The nanobody described here covers a mixed surface of 4a-hydroxytetrahydrobiopterin dehydratase from Gammaproteobacteria: an acidic stretch near the N-terminus, a loop bearing a phenylalanine, and neighboring strands that lead into a histidine-containing loop. All structures and effects on binding are inferred by computation, and none has been observed experimentally.

Target sequence: MSENNNGDDICSETEIDKYLEKHLTYWVNEGFSICRKYKTSGWQSTLMAVNAVAYLAETCWHHPDLEISYDLVSVRFTNHDAGGVTKKDLEMATRVDQLLSWTPGGDHDSVLVDPPNNIIINR

Starting nanobody: QVQLQESGGGLVEAGGSLRLSCLGSGLTSSIVIEGWFRQAPGKEREFVASIVISSGRTNYADSVKGRFTISRDNAKNTVYLQMSSLKPEDTAVYYCAGQTRSSRTVWGQGTQVTVSS

In silico complex, binder last:
Amino acid sequence: MSENNNGDDICSETEIDKYLEKHLTYWVNEGFSICRKYKTSGWQSTLMAVNAVAYLAETCWHHPDLEISYDLVSVRFTNHDAGGVTKKDLEMATRVDQLLSWTPGGDHDSVLVDPPNNIIINR
Amino acid sequence: QVQLQESGGGLVEAGGSLRLSCLGSGLTSSIVIEGWFRQAPGKEREFVASIVISSGRTNYADSVKGRFTISRDNAKNTVYLQMSSLKPEDTAVYYCAGQTRSSRTVWGQGTQVTVSS
């Protein structure tokens, strides 16, 4: 994630689209916001994902809008004061992806093992 | 629940002016940002201008700075895009868009602007 003197300024459409293509392939540009929907394995997994995202957002002091149902968490970032998507939104989305999408089975260097049931189903 | 309706598009000669309007109806109090995007044939949709309703803060794409002005009449729930010094490159379908308090985007149906040389 690059440093920016004006992390509160909106990003151009080109900048957003290139960033999503390169770093956030499951996220969509909705015009004034970016969003990803995470499919989960059920209610307990949904609540765990919500709490993990909530903790990260509070630590970084930049909060998403969340929508949840039994097995789905929608995470949406925008900067209401700036009037659109900023570099802070892009960085937060990246950190949420890193948090929720990592598993030991996908990490060749990890000695940990995947759970019996995945929390995030990936589709 | 929120509906956006554009008007004011049409054919105009290069160097001319047009004013686009976007009337909001329904639960318009849920909208916190309004703006304009445009899409030319064969191109990706691009941001044109926005206004943050609470503060009046405006943002413009570099390609339109100095030529386009966004404004809002809060009493009429209407946002305007005043376009001047129009160029053939400004030819596109112009879409009004609004962002709700839940950060979802609502889109109008679009209005065609054609700038002839």
């Amino acid at each position: 994630m690059s440093e920016n003197n004006n992390g509160d300024d909106i990003c151009s459409e080109t900048e957003i689209d290139k960033y999503l293509e390169k770093h956030l392939t499951y996220w969509v540009n909705e015009g004034f916001s970016i969003c990803r929907k995470y499919k989960t394995s059920g209610w307990q997994s949904t609540l765990m994902a919500v709490n993990a995202v909530a903790y990260l957002a509070e630590t970084c002091w930049h909060h998403p809008d969340l929508e949840i149902s039994y097995d789905l968490v929608s995470v949406r970032f925008t900067n209401h004061d700036a009037g659109g998507v900023t570099k802070k939104d892009l960085e937060m989305a990246t950190r949420v992806d890193q948090l929720l999408s990592w598993t030991p089975g996908g990490d060749h260097d990890s000695v940990l093992v995947d759970p019996p049931n995945n929390i995030i189903i990936n589709r | 629940q929120v509906q956006l309706q554009e008007s004011g598009g049409g054919l105009v000669e290069a160097g001319g002016s047009l004013r686009l309007s976007c009337l909001g109806s329904g639960l318009t109090s849920s909208i916190v940002i309004e703006g304009w995007f445009r899409q030319a044939p064969g191109k990706e949709r691009e941001f044109v201008a926005s206004i943050v309703i609470s503060s009046g803060r405006t943002n413009y794409a570099d390609s339109v700075k100095g030529r386009f002005t966004i404004s809002r009449d809060n009493a009429k729930n209407t946002v305007y895009l005043q376009m001047s010094s129009l160029k053939p490159e400004d030819t596109a379908v112009y879409y009004c868009a609004g962002q709700t308090r839940s950060s979802r985007t609502v889109w109008g149906q679009g209005t065609q602007v054609t700038v002839s040389s």

Numbering is sequential along each chain and follows no antibody scheme. In the starting model, the binder's I33, F37, A97 and Q99 gather around target F32. CDR2 reaches target D9, I10 and A82, while CDR3 lies against target D65, E67, R76 and T78. Each step makes one replacement in the best design so far and is compared with that design.

The first step, R104->Q in CDR3, is predicted to leave affinity about the same. The arginine forms a salt bridge with target E67 but sits near the like charge of target R76. Glutamine hydrogen-bonds to E67 without that repulsion, so loss and gain may cancel. The binder keeps R104.

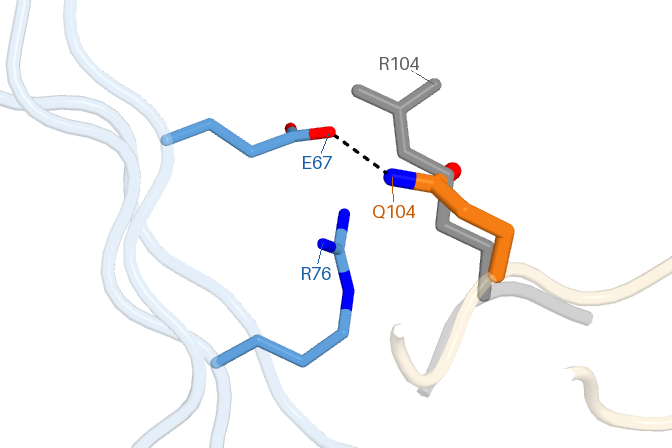
R104->Q beside target E67 and R76, with the old side chain gray, the new one orange and target residues blue. Dashes in these pictures mark polar contacts in a single prediction; the text follows the consensus of the predictions, so the two can differ.

In CDR2, R57->Q is expected to reduce affinity. The arginine pairs with target D9 and rests against A82, whereas glutamine only grazes target D81 and A82. The lost salt bridge is a likely cause, and R57 stays.

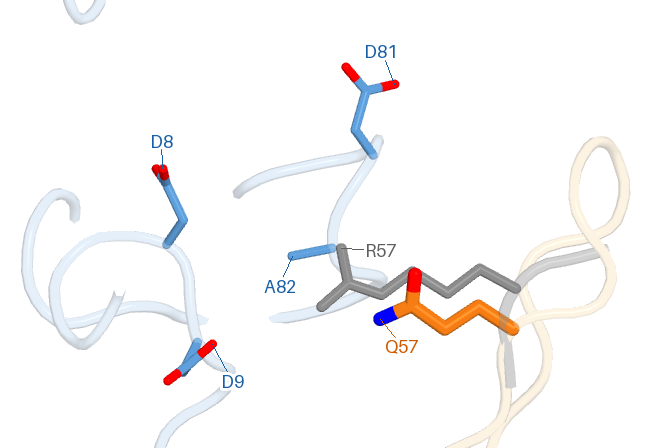
R57->Q with target D8, D9, D81 and A82.

S102->Q makes no appreciable difference to predicted stability. This CDR3 serine just skims target D65, E67 and R76, and the longer glutamine finds no firm partner either. It is not carried forward.

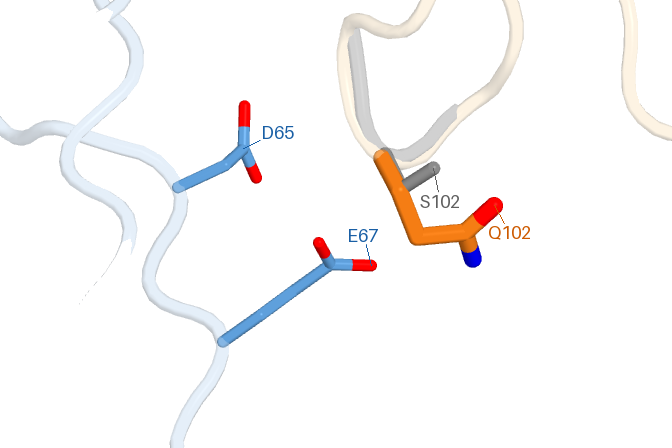
S102->Q near target D65 and E67.

With T105->S, also in CDR3, expected affinity is essentially unchanged. Both residues hydrogen-bond to the backbone of target E30, which suggests that the threonine's methyl group adds little here. T105 is retained.

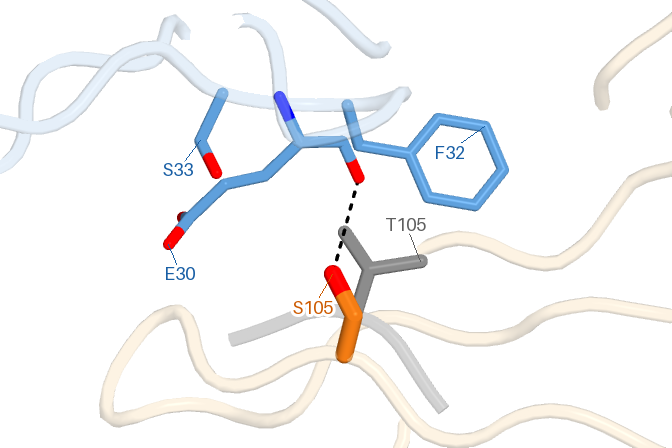
T105->S with target E30, F32 and S33.

The CDR3 replacement Q99->L is predicted to stabilize the complex. Glutamine lies against target F32 and T78, hydrogen-bonding to the backbone of the first and to the second. Leucine gives up the bonds but keeps the packing, and a nonpolar side chain probably suits this spot beside an aromatic ring. Hydrogen bonds also appear from binder S50, R57 and T105 to the backbones of target G83, D8 and F32, respectively. L99 joins the best design so far.

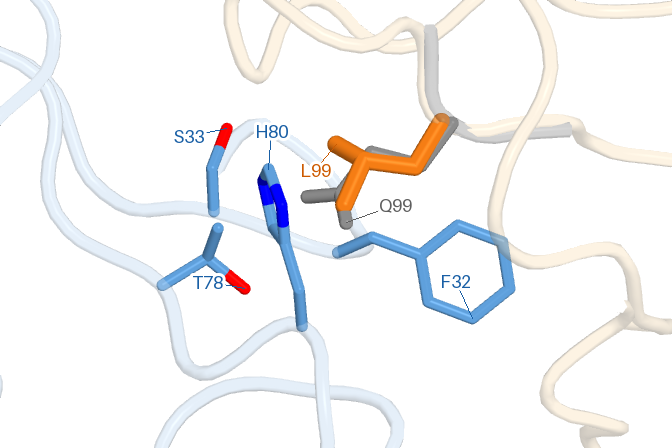
Q99->L among target F32, S33, T78 and H80.

Further along CDR3, S103->Y is expected to enhance affinity. Serine hydrogen-bonds to target D65 and H80 and touches R76. Tyrosine loses those bonds, keeps the one from its backbone to target S33, and spreads across target P64, D65, R76, F77 and T78. The broader contact appears to outweigh the losses, which include the packing of binder V32 against target H80. Y103 is carried forward.

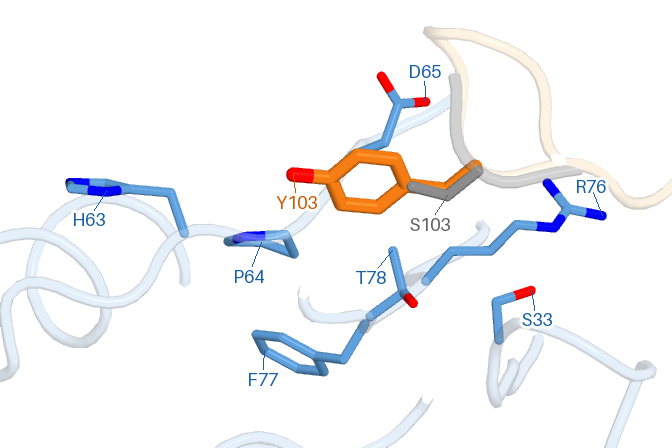
S103->Y with target S33, H63, P64, D65, R76, F77 and T78.

G35->M, in CDR1, is predicted to destabilize the complex severely. The glycine sits at the edge of contact with target F32, and with methionine the binder cannot be placed reliably on the target. There may be no room for a long side chain, though without a trustworthy pose this is a guess. G35 stays.

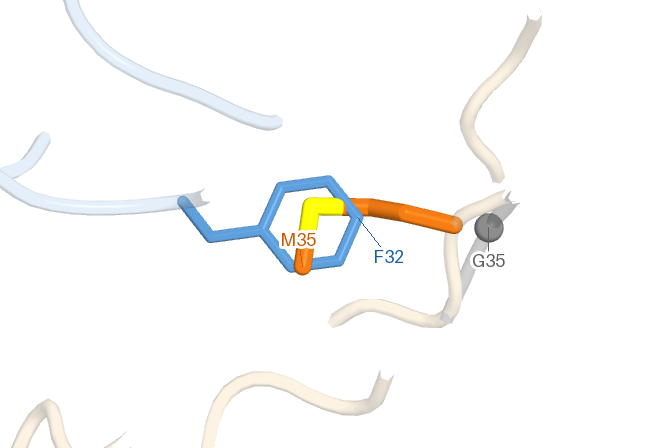
G35->M near target F32, with the variant laid onto the earlier design's pose.

A large drop in affinity is expected from S30->K in CDR1. Neither residue makes lasting contact with the target, so direct contacts do not explain it. Elsewhere, binder I33 parts from target H80 and binder Y103 from target S33 and P64, hinting at an indirect shift in the loops. The serine is kept.

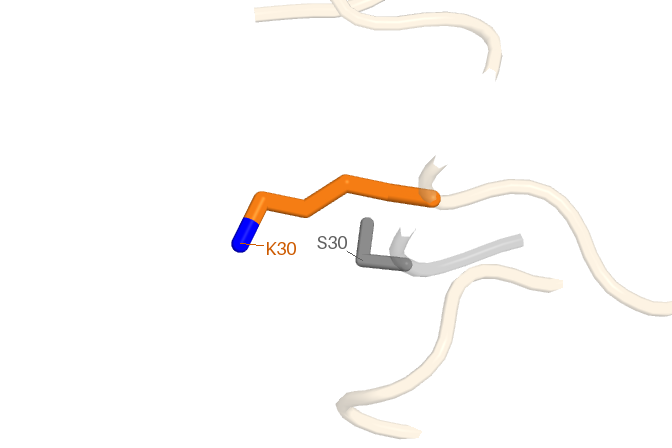
S30->K, with no target residue close enough to be drawn.

Y103->G is predicted to destabilize the complex. The backbone hydrogen bond to target S33 survives, but all the packing that the ring supplied disappears. This supports the idea that the side chain itself matters, and Y103 remains.

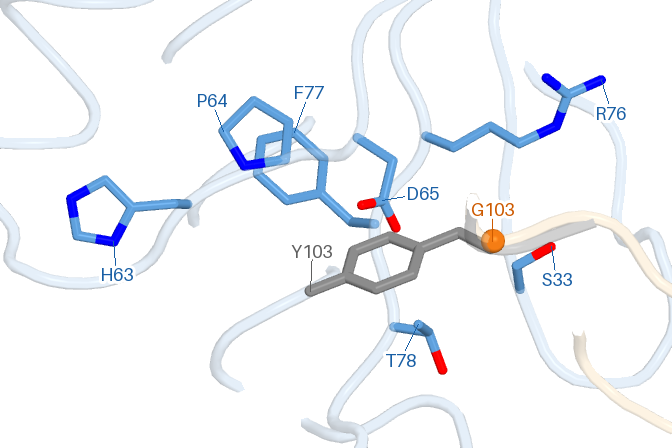
Y103->G with target S33, H63, P64, D65, R76, F77 and T78.

S102->T is expected to reduce affinity sharply. Serine and threonine alike only brush target D65 and R76, so the contacts offer no explanation. Since glutamine was tolerated in an earlier design, branching next to the backbone may be what disturbs the loop. S102 is retained.

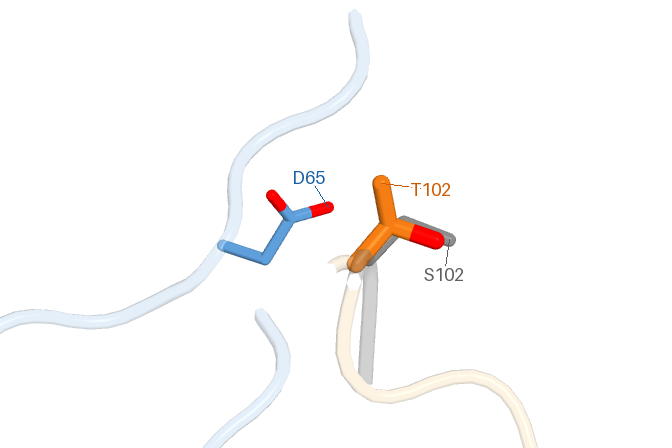
S102->T near target D65.

At the base of CDR3, A97->V is predicted to destabilize the complex substantially. Both side chains touch target F32, but with valine, binder T105 loses its bond to the F32 backbone, W107 leaves target G31, and R57 loses its bond to target D8. The extra bulk may push the partners out of register. A97 stays.

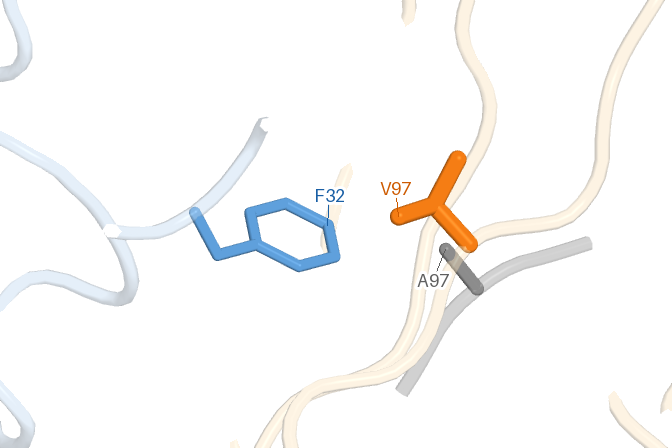
A97->V against target F32.

For R57->T, the prediction is a strongly destabilized complex. The arginine's salt bridge to target D9, bond to the D8 backbone and contact with A82 give way to a glancing touch on D81. Binder I33 and Y103 also lose contacts. As with glutamine, a shorter, neutral residue seems unable to serve this acidic patch, so R57 is kept.

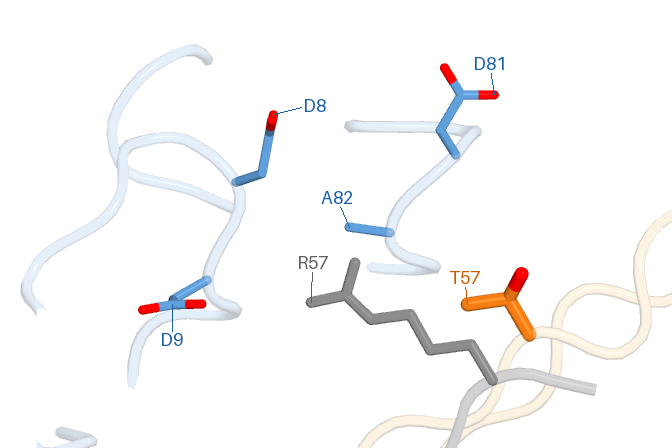
R57->T with target D8, D9, D81 and A82.

R104->S is expected to reduce affinity greatly. Arginine pairs with target E67 and lies along R76, while serine has no stable partner, and binder R57 also loses its hold on target D8 and D9. Glutamine still reached E67 and was tolerated in the starting design, so reach may matter more than charge. R104 remains.

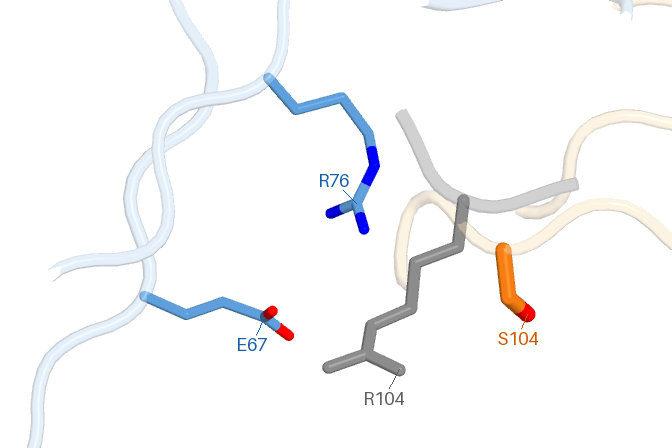
R104->S beside target E67 and R76.

A marked destabilization is predicted for A97->T. Threonine touches target F32 as alanine does, and binder F47 gains contact with that ring, but binder R57 loses its salt bridge to target D9. Threonine is branched like valine and may crowd the site similarly. It is dropped.

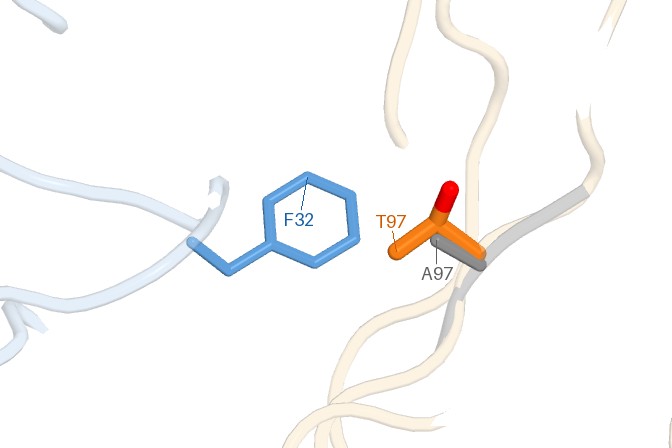
A97->T against target F32.

Y103->W is expected to reduce affinity by a wide margin. Tryptophan contacts target D65 and H80 but gives up tyrosine's packing against P64, R76, F77 and T78, and its backbone bonds to R76 instead of target S33. Binder L99 also leaves target T78. The larger ring apparently cannot sit where tyrosine does, and Y103 stays.

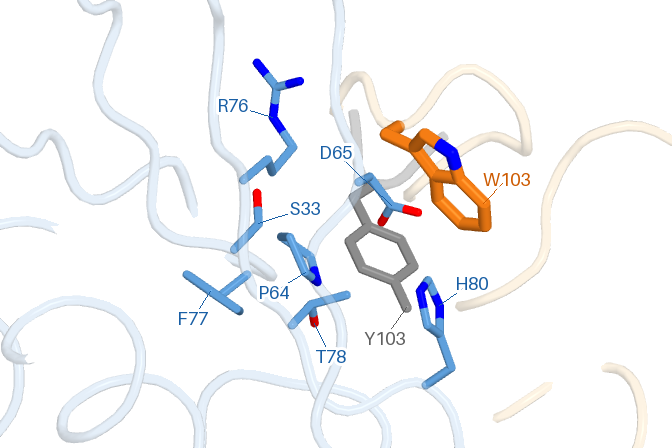
Y103->W with target S33, P64, D65, R76, F77, T78 and H80.

A97->P is predicted to destabilize the complex heavily. Proline still meets target F32, but binder S50 loses that contact and R57 comes away from target D8 and A82. Proline adds bulk and removes a backbone hydrogen-bond donor, either of which could distort the site. The alanine is kept.

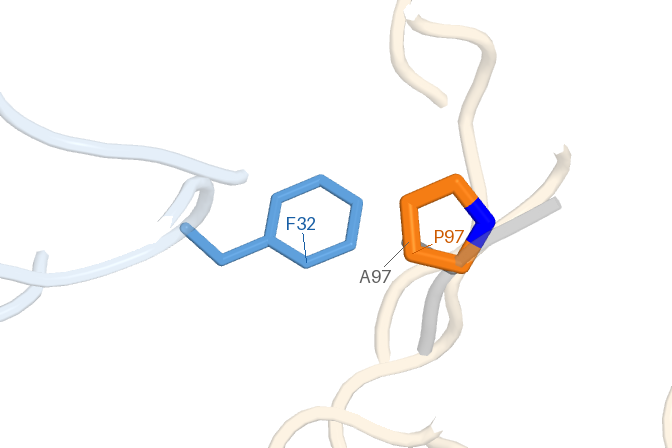
A97->P against target F32.

In CDR1, V32->L is expected to enhance affinity. The binder's valine hardly reaches target H80, whereas leucine, one carbon longer, settles against it. Closing that gap is the likely benefit, and L32 is adopted.

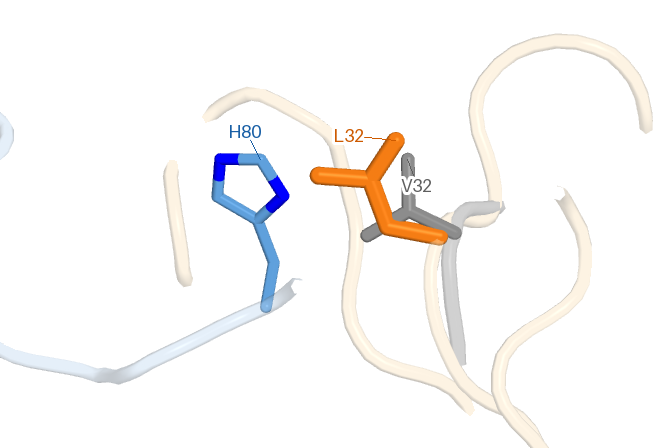
V32->L beside target H80.

The best design overall combines Q99->L, S103->Y and V32->L. It is predicted to form a much more stable complex than the starting nanobody, and its interface is modelled with confidence.

Final nanobody: QVQLQESGGGLVEAGGSLRLSCLGSGLTSSILIEGWFRQAPGKEREFVASIVISSGRTNYADSVKGRFTISRDNAKNTVYLQMSSLKPEDTAVYYCAGLTRSYRTVWGQGTQVTVSS

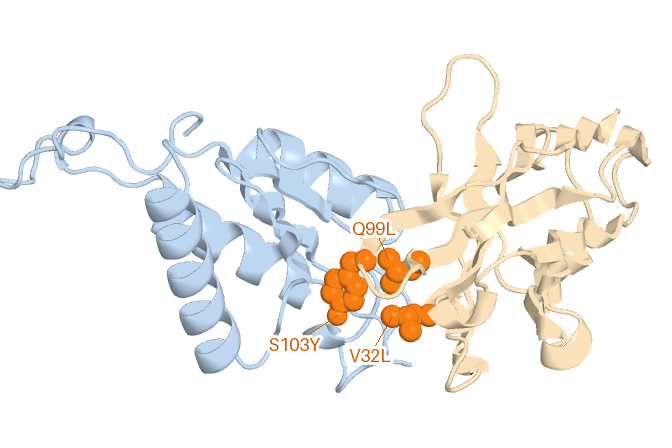
The whole final complex, with the target pale blue, the binder pale orange and side chains that differ from the start as orange spheres.

For this target, the predictions favor a closely fitted, largely nonpolar surround for F32, supplied by binder I33, F37, S50, A97 and L99. They favor leucine at binder position 99, between target F32 and T78, and at position 32, against target H80. Position 103 does best with tyrosine, which spans target P64, D65, R76 and T78; serine and glycine cover less, and tryptophan seems too large.

At the acidic edges, the predictions favor long side chains: arginine at binder position 57 for target D8 and D9, and arginine, or possibly glutamine, at 104 for target E67. Either threonine or serine at 105 can bond to the backbone of target E30.

The changes to avoid, by the same predictions, are enlarging binder A97, putting methionine in place of G35, and using short side chains at 57 or 104. Lysine at binder position 30 and threonine at 102 are also disfavored, a reminder that residues with little or no target contact are not necessarily free to change.